The target is an OmpA family protein from Arenimonas sp., and the sequence used here may be a single domain of it. The binding site lies mostly on its strands, where an exposed backbone edge runs beside a hydrophobic patch flanked by charged side chains.

Target sequence: MLLLLSTVPAQALACDSQGGYVQDANLYYELGSSTLTSSGRQTLEMVAAQAKGCEVLVIVSGHVDASELESNPGLSQARIDDVRTQLLAKGFAEDDFIVRDRKFDSPARPTGPGVREPLNRRAGLVFVVF

Starting binder, a miniprotein of 93 residues: GLKFKSLDDFIEKQPKIKYPKEFKNDKGELKEVEALIKIDLDTGTVNIDVIKGDISEDELELVREAAKSTLNEILEDLGVNLDDFTFKVRKVN

The two are predicted to dock like this:
Amino acid sequence: MLLLLSTVPAQALACDSQGGYVQDANLYYELGSSTLTSSGRQTLEMVAAQAKGCEVLVIVSGHVDASELESNPGLSQARIDDVRTQLLAKGFAEDDFIVRDRKFDSPARPTGPGVREPLNRRAGLVFVVF
Amino acid sequence: GLKFKSLDDFIEKQPKIKYPKEFKNDKGELKEVEALIKIDLDTGTVNIDVIKGDISEDELELVREAAKSTLNEILEDLGVNLDDFTFKVRKVN
């Protein structure tokens, strides 16, 4: 009689969620930064873990506040790249991404020109989990 | 490209919304909020039933706004604009 005692780690290809949901989040940044705040990184870890191994569509939008728009014209794209790179490293497939560089076209808080607004310094993240 | 072939395909899968962007607990973490979405193309209506989550009546307007924003983001490549749709949001008791 052969007894096989092994633990099989959770498979990266196995979807642990029930699927059939849309999950979104805002991921925030400090002024002029494309590095997530600690709370933004925690949110990213949580939503990515729930969708690991699932069939997904991932939409990443990049945003800046009005003060960042002219002074740092590539910042909203850099925020997209930061999020997408982290998700790719977690095993999400490159072909599952849609990126949308919104700049200041879709602020969470409308403001006048040059105005600093922490809520506008963000990447928007939407997972469609099948 | 979007994995959905049509708006009908998206509706048929009937996804829920989890963790709407606007809802955070006292620690700044996303609240666990789930809402069922039903899009009625004949009446131009989106029904959103909040089935999970501790949200107030004042927060229901935020659910409507978040769901509209999220759905427009998903459906943009299909040429669908839900701005003219009526959004009905309620808590399911």
């Amino acid at each position: 009689m052969l007894l096989l005692l092994s633990t099989v780690p959770a498979q990266a290809l196995a979807c642990d969620s029930q699927g059939g949901y849309v999950q979104d989040a805002n991921l925030y940044y400090e002024l002029g930064s494309s590095t997530l705040t600690s709370s933004g990184r925690q949110t990213l870890e949580m939503v990515a873990a729930q969708a690991k191994g699932c069939e997904v569509l991932v939409i990443v939008s990049g945003h800046v506040d009005a003060s960042e728009l002219e002074s740092n014209p590539g910042l909203s794209q850099a925020r997209i790249d930061d999020v997408r790179t982290q998700l790719l490293a977690k095993g999400f497939a490159e072909d599952d991404f849609i990126v949308r560089d919104r700049k200041f076209d879709s602020p969470a808080r409308p403001t006048g020109p040059g105005v600093r607004e922490p809520l506008n310094r963000r990447a928007g993240l939407v997972f469609v989990v099948f | 490209g979007l994995k959905f072939k049509s708006l009908d395909d998206f509706i048929e899968k009937q996804p829920k919304i989890k963790y709407p962007k606007e809802f955070k607990n006292d620690k700044g973490e996303l609240k666990e909020v789930e809402a069922l979405i039903k899009i009625d193309l004949d009446t131009g209506t989106v029904n959103i039933d909040v089935i999970k989550g501790d949200i107030s009546e004042d927060e229901l307007e935020l659910v409507r706004e978040a769901a509209k924003s999220t759905l427009n983001e998903i459906l943009e490549d299909l040429g669908v604009n839900l701005d003219d749709f009526t959004f009905k949001v309620r808590k399911v008791n």

All structures and outcomes described here are computed rather than measured, and come from assessing the interface in predicted complexes.

At the start, the binder's second helix lays I74 against target V22, V126 and V128, while its acidic E73, E76 and D77 face target R100 and R102. In the binder's first strand, K18 pairs with the backbone of target V22. Binder K3, F4 and K13 gather around target F130. Each candidate is made from the working design, the best so far, and is compared with it.

The first candidate is Y19F+P20N, and predicted affinity rises. In the first strand, binder P20 only grazes target D24, whereas N20 forms backbone hydrogen bonds with target V22 and D24. Proline has no amide hydrogen to donate, so replacing it plausibly lets the strands pair further. The ring at binder position 19 stays at the margin of the interface, though its share of the effect cannot be separated. Both changes are kept.

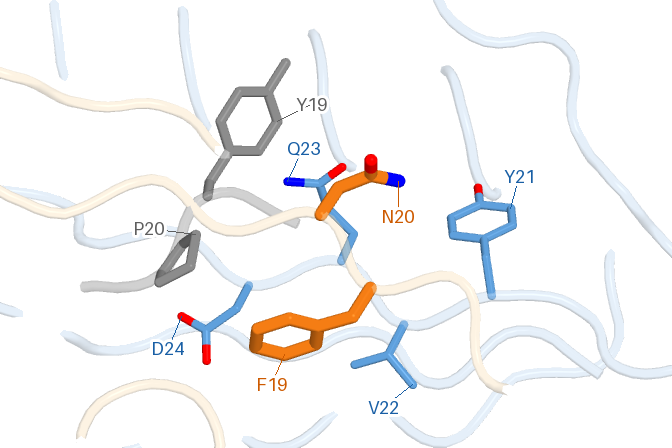
Y19F+P20N near target Y21, V22, Q23 and D24, with the old binder laid onto the new pose, old side chains in gray, new ones in orange and target residues in blue. Throughout, dashed lines are the polar contacts of just the one model drawn; the text counts only contacts that most of the models share.

With E73D+I74V, predicted affinity falls. Each change shortens a side chain on the second helix by one carbon. Binder D73 keeps the salt bridge to target R102 but loses the one to R100 and the contact with I59. Binder V74 reaches only target V128, where isoleucine also covers V22, I59 and V126. Reach seems to matter at one or both positions.

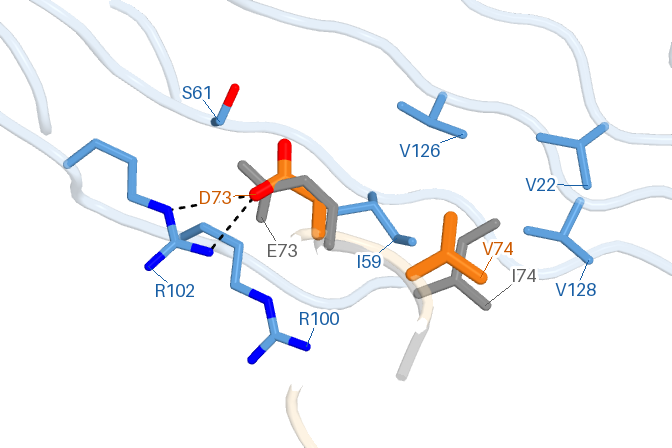
E73D+I74V opposite target V22, I59, R100, R102, V126 and V128.

F4Y+D77E is a poorer predicted binder. Binder Y4 lies against target L57 and F130 as phenylalanine does, and E77 keeps the salt bridge to target R100 while adding contact with I98. The contacts do not explain the decline, a reminder that touching more of the target need not help.

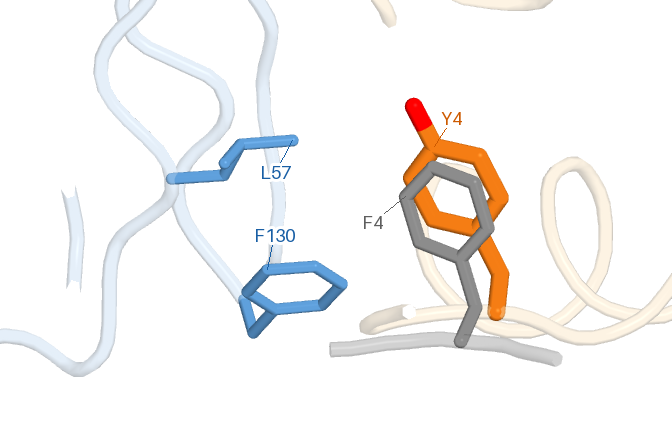
F4Y beside target L57 and F130.

For Q14N+N20P, predicted affinity decreases sharply. Restoring proline removes the backbone hydrogen bonds from binder position 20 to target V22 and D24, and the pose shifts, leaving P20 against target G20, Y21 and V129. Binder N14 touches target F130 but lacks glutamine's hydrogen bond to the V129 backbone. Broken strand pairing is a likely cause, although the loop change may contribute.

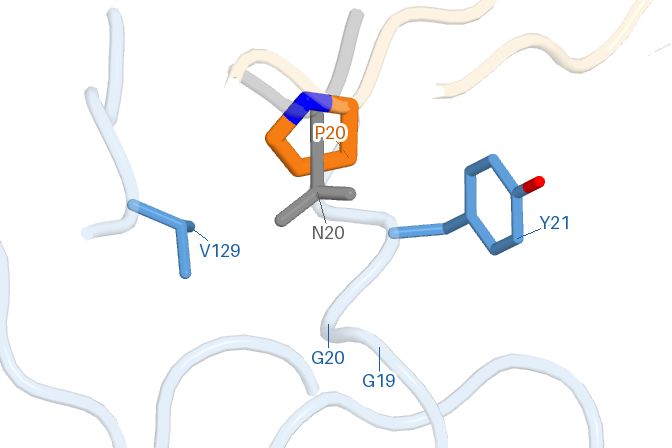
N20P near target G19, G20, Y21 and V129, with the old binder laid onto the new pose.

F19L leaves predicted affinity about the same. Leucine settles against target V22, where phenylalanine only brushes V22 and D24. Exchanging the ring for a smaller aliphatic group brings no clear benefit, and the working design keeps F19.

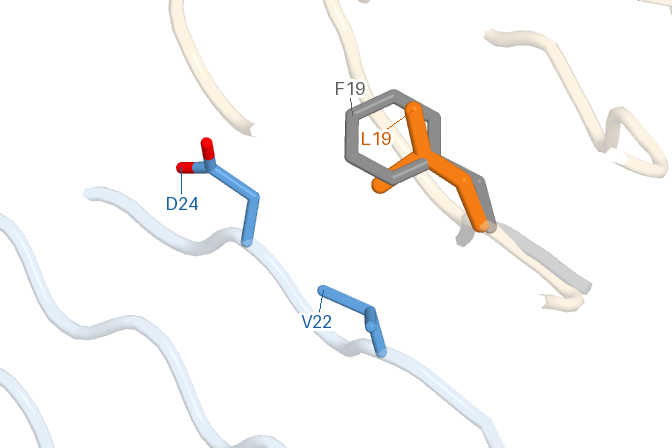
F19L next to target V22 and D24.

K24H gives a better predicted binder. Further along the first strand, histidine preserves lysine's contact with target L119 and adds one with Y28. A compact aromatic ring may fit against the tyrosine better than a flexible charged chain does. Elsewhere, binder Q14 gains contact with target F130. This change is made alone, so it earns the credit, and it joins the working design.

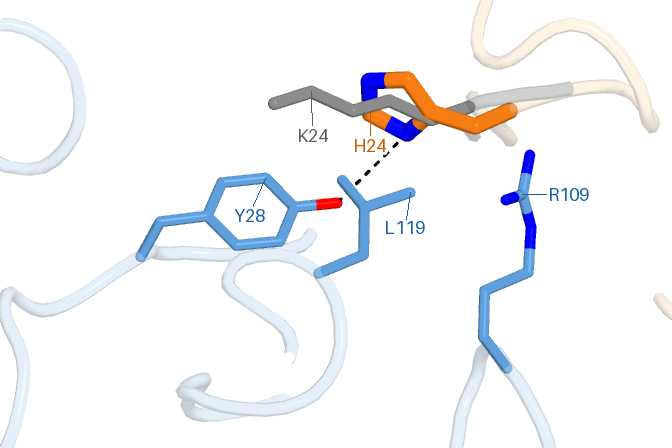
K24H among target Y28, R109 and L119.

After E76Q, predicted affinity is essentially unchanged. On the second helix, glutamine still rests against target R100, and a hydrogen bond replaces the salt bridge to R102. The charge at this position appears dispensable, but with nothing gained, E76 stays.

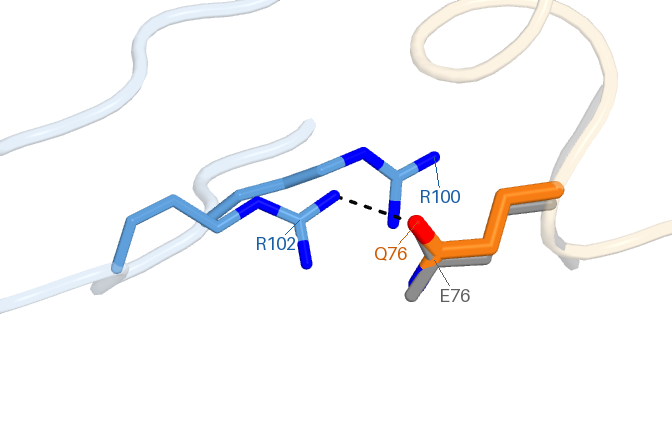
E76Q facing target R100 and R102.

The pair K13P+E22S makes predicted affinity fall steeply. Binder K13, in the first helix, leans on target F130, while proline makes no lasting contact. Its neighbor Q14 also loses its hold on target V129 and F130, which suggests that proline distorts the helix and the following loop. Binder position 22 only skims target D24 and N26 with either side chain, so K13P is the likelier cause, though it is not tested alone.

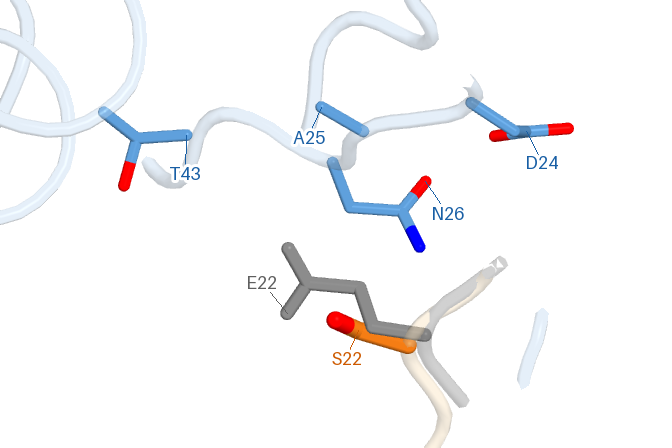
E22S near target D24, A25, N26 and T43.

With I17M+E73Y, predicted affinity decreases. In the first strand, M17 touches target V22 just as isoleucine does. Binder Y73 lies against target I59, R100 and V126 and hydrogen bonds to S61, but gives up the salt bridges to R100 and R102. Nearby binder T70 and I74 lose some packing too. The bulky neutral ring probably fails to make up for the lost charge pairing, although a cost from methionine cannot be excluded.

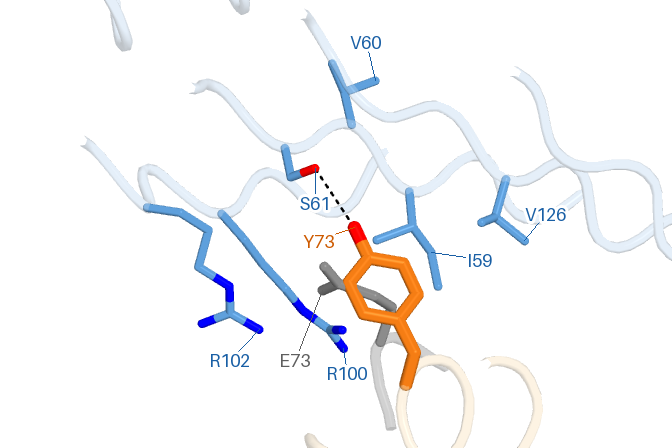
E73Y among target I59, S61, R100, R102 and V126.

G1L+Q14V makes little difference to predicted affinity. At the binder's N-terminus, a backbone hydrogen bond with target D95 gives way to packing against the same residue. In the loop, V14 stays against target G20 and F130 but loses the hydrogen bond to the V129 backbone. These exchanges may be minor or may cancel, and neither is kept.

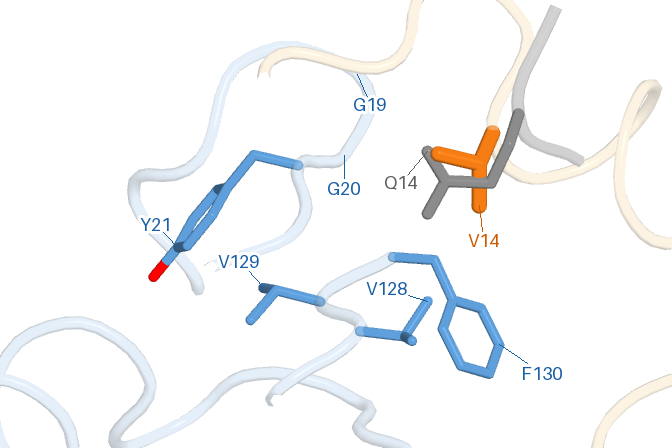
Q14V beside target G20, Y21, V129 and F130.

Next, F4I+D77E proves a poorer predicted binder. Isoleucine at binder position 4 no longer holds target L57 and F130, and binder Q14 loses F130 as well. Binder E77 again bridges to target R100 and touches I98. Losing the aromatic ring is a reasonable explanation, but D77E accompanies both changes to F4 and could be a shared cause.

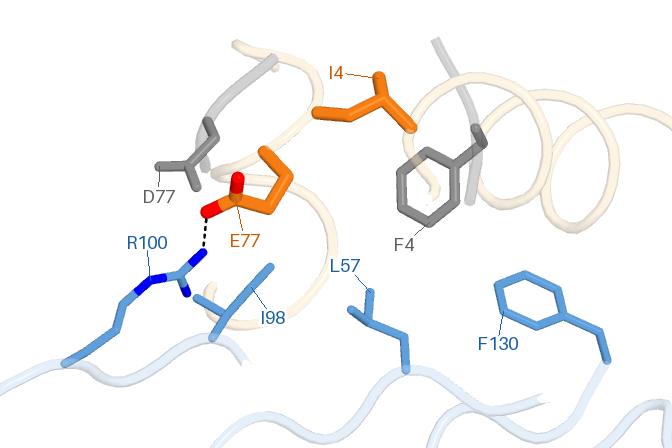
F4I+D77E with target L57, I98, R100 and F130.

With F19W+T43E, predicted affinity increases. The larger ring of W19 rests on target V22, which phenylalanine scarcely reaches. Nearby, binder P15 meets target G19, and binder K18 gains a backbone hydrogen bond with target G20, although binder T70 loses contact with target V126. Binder loop position 43 has no stable contact before or after, so tryptophan is the more plausible contributor, perhaps by seating the strand more closely. Both changes are carried forward.

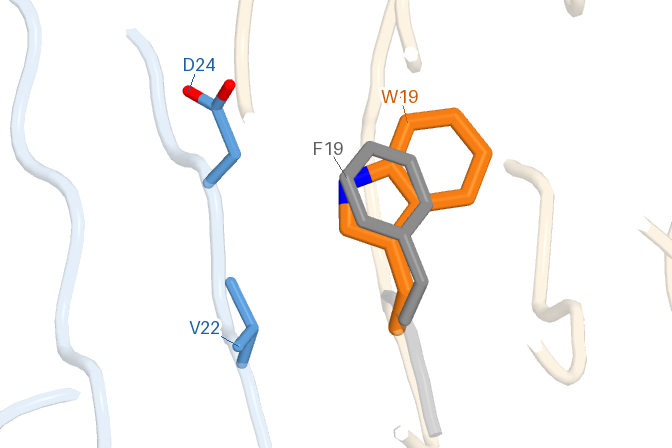
F19W next to target V22 and D24.

For W19F+E76D, predicted affinity falls. Phenylalanine again only brushes target V22 and D24, and the contacts just gained by binder P15 and K18 disappear. The shorter D76 keeps its salt bridge to target R102 but loses the one to R100. The result fits a useful role for W19, with the caveat that the helix changes too.

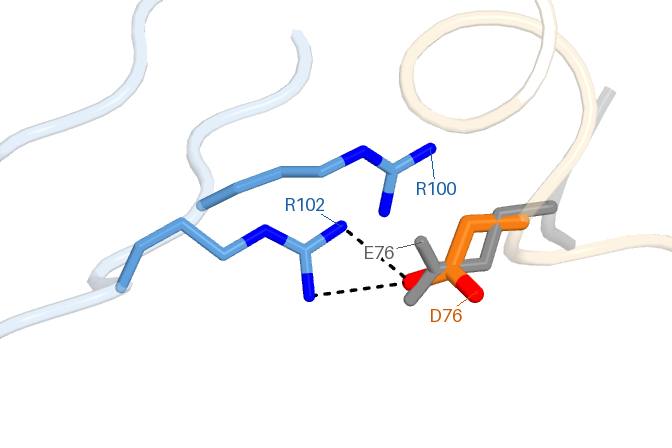
E76D facing target R100 and R102.

Q14I holds predicted affinity roughly level. Isoleucine cannot make glutamine's hydrogen bonds to the backbone of target Y21 and V129, but it keeps contact with G20 and F130 and adds G19. Nonpolar contact may offset the lost polar bonds, in keeping with the earlier valine candidate. The working design retains Q14.

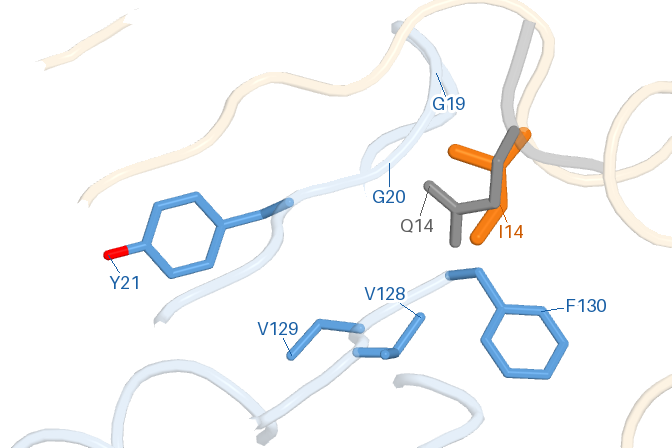
Q14I beside target G19, G20, Y21, V129 and F130.

N72R+D77W is a much poorer predicted binder. On the second helix, W77 touches target I98 but cannot form aspartate's salt bridge to R100. Binder R72 finds no steady partner, where asparagine grazes target R102, and binder Q14 and P15 lose contact with target G20 and G19. Removing a negative charge and adding a positive one near the target's arginines is probably unfavorable, though the two effects cannot be separated.

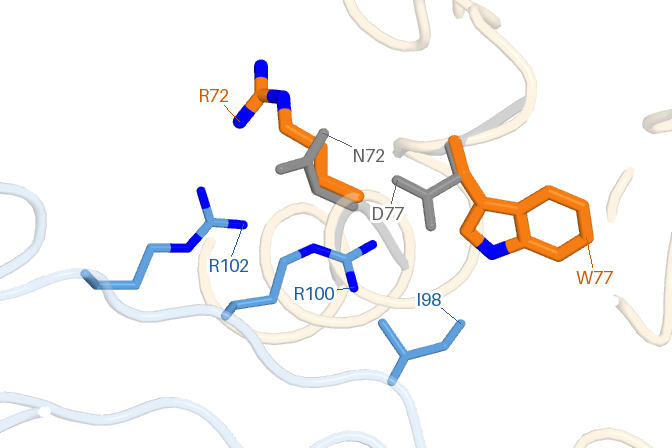
N72R+D77W near target I98, R100 and R102.

With E76S, predicted affinity stays about where it is. Serine gives up the salt bridges to target R100 and R102 and hydrogen bonds to R100 instead. Like E76Q, this suggests that a neutral polar side chain is enough here. The change is not adopted.

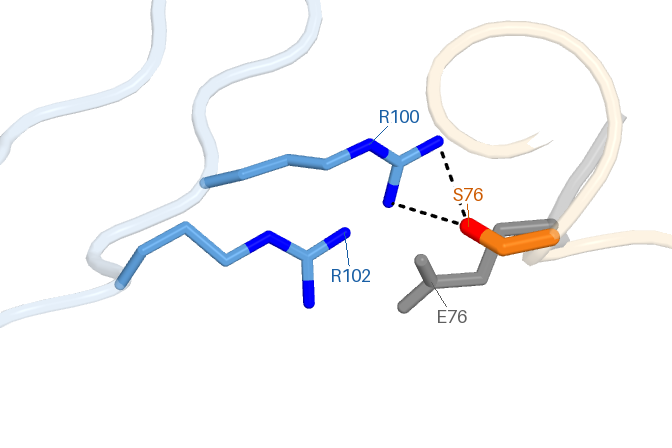
E76S facing target R100 and R102.

The best design overall carries Y19W+P20N+K24H+T43E relative to the start. It is a far better predicted binder than the starting design, and its interface is modelled with confidence.

Final sequence: GLKFKSLDDFIEKQPKIKWNKEFHNDKGELKEVEALIKIDLDEGTVNIDVIKGDISEDELELVREAAKSTLNEILEDLGVNLDDFTFKVRKVN

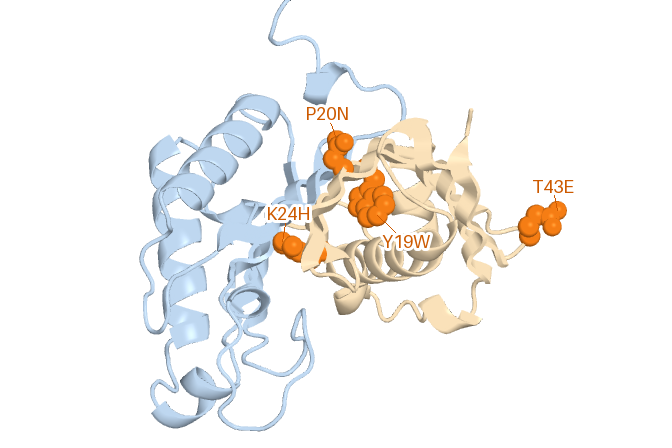
The whole final complex, with the target in pale blue, the binder in pale orange and the side chains that differ from the start as orange spheres.

Against this target, the predictions favor a binder strand whose positions 18 and 20 pair with the backbone of target G20, V22 and D24, with asparagine serving at position 20. Along that strand they favor histidine at 24 against target Y28 and L119, the only gain traced to a single change, and probably tryptophan at 19 over target V22. On the second helix, the preferred set is glutamate at 73 and aspartate at 77 facing the target's arginines, with isoleucine at 74 spanning the hydrophobic patch. Around target F130, the favored designs keep binder F4 and K13.

Binder position 14 tolerates branched hydrophobic side chains, and position 76 tolerates neutral polar ones. The features to avoid, all inferred from paired changes, are proline at binder position 13 or 20, shorter side chains at 73 and 74, and bulky neutral rings in place of the acids at 73 and 77.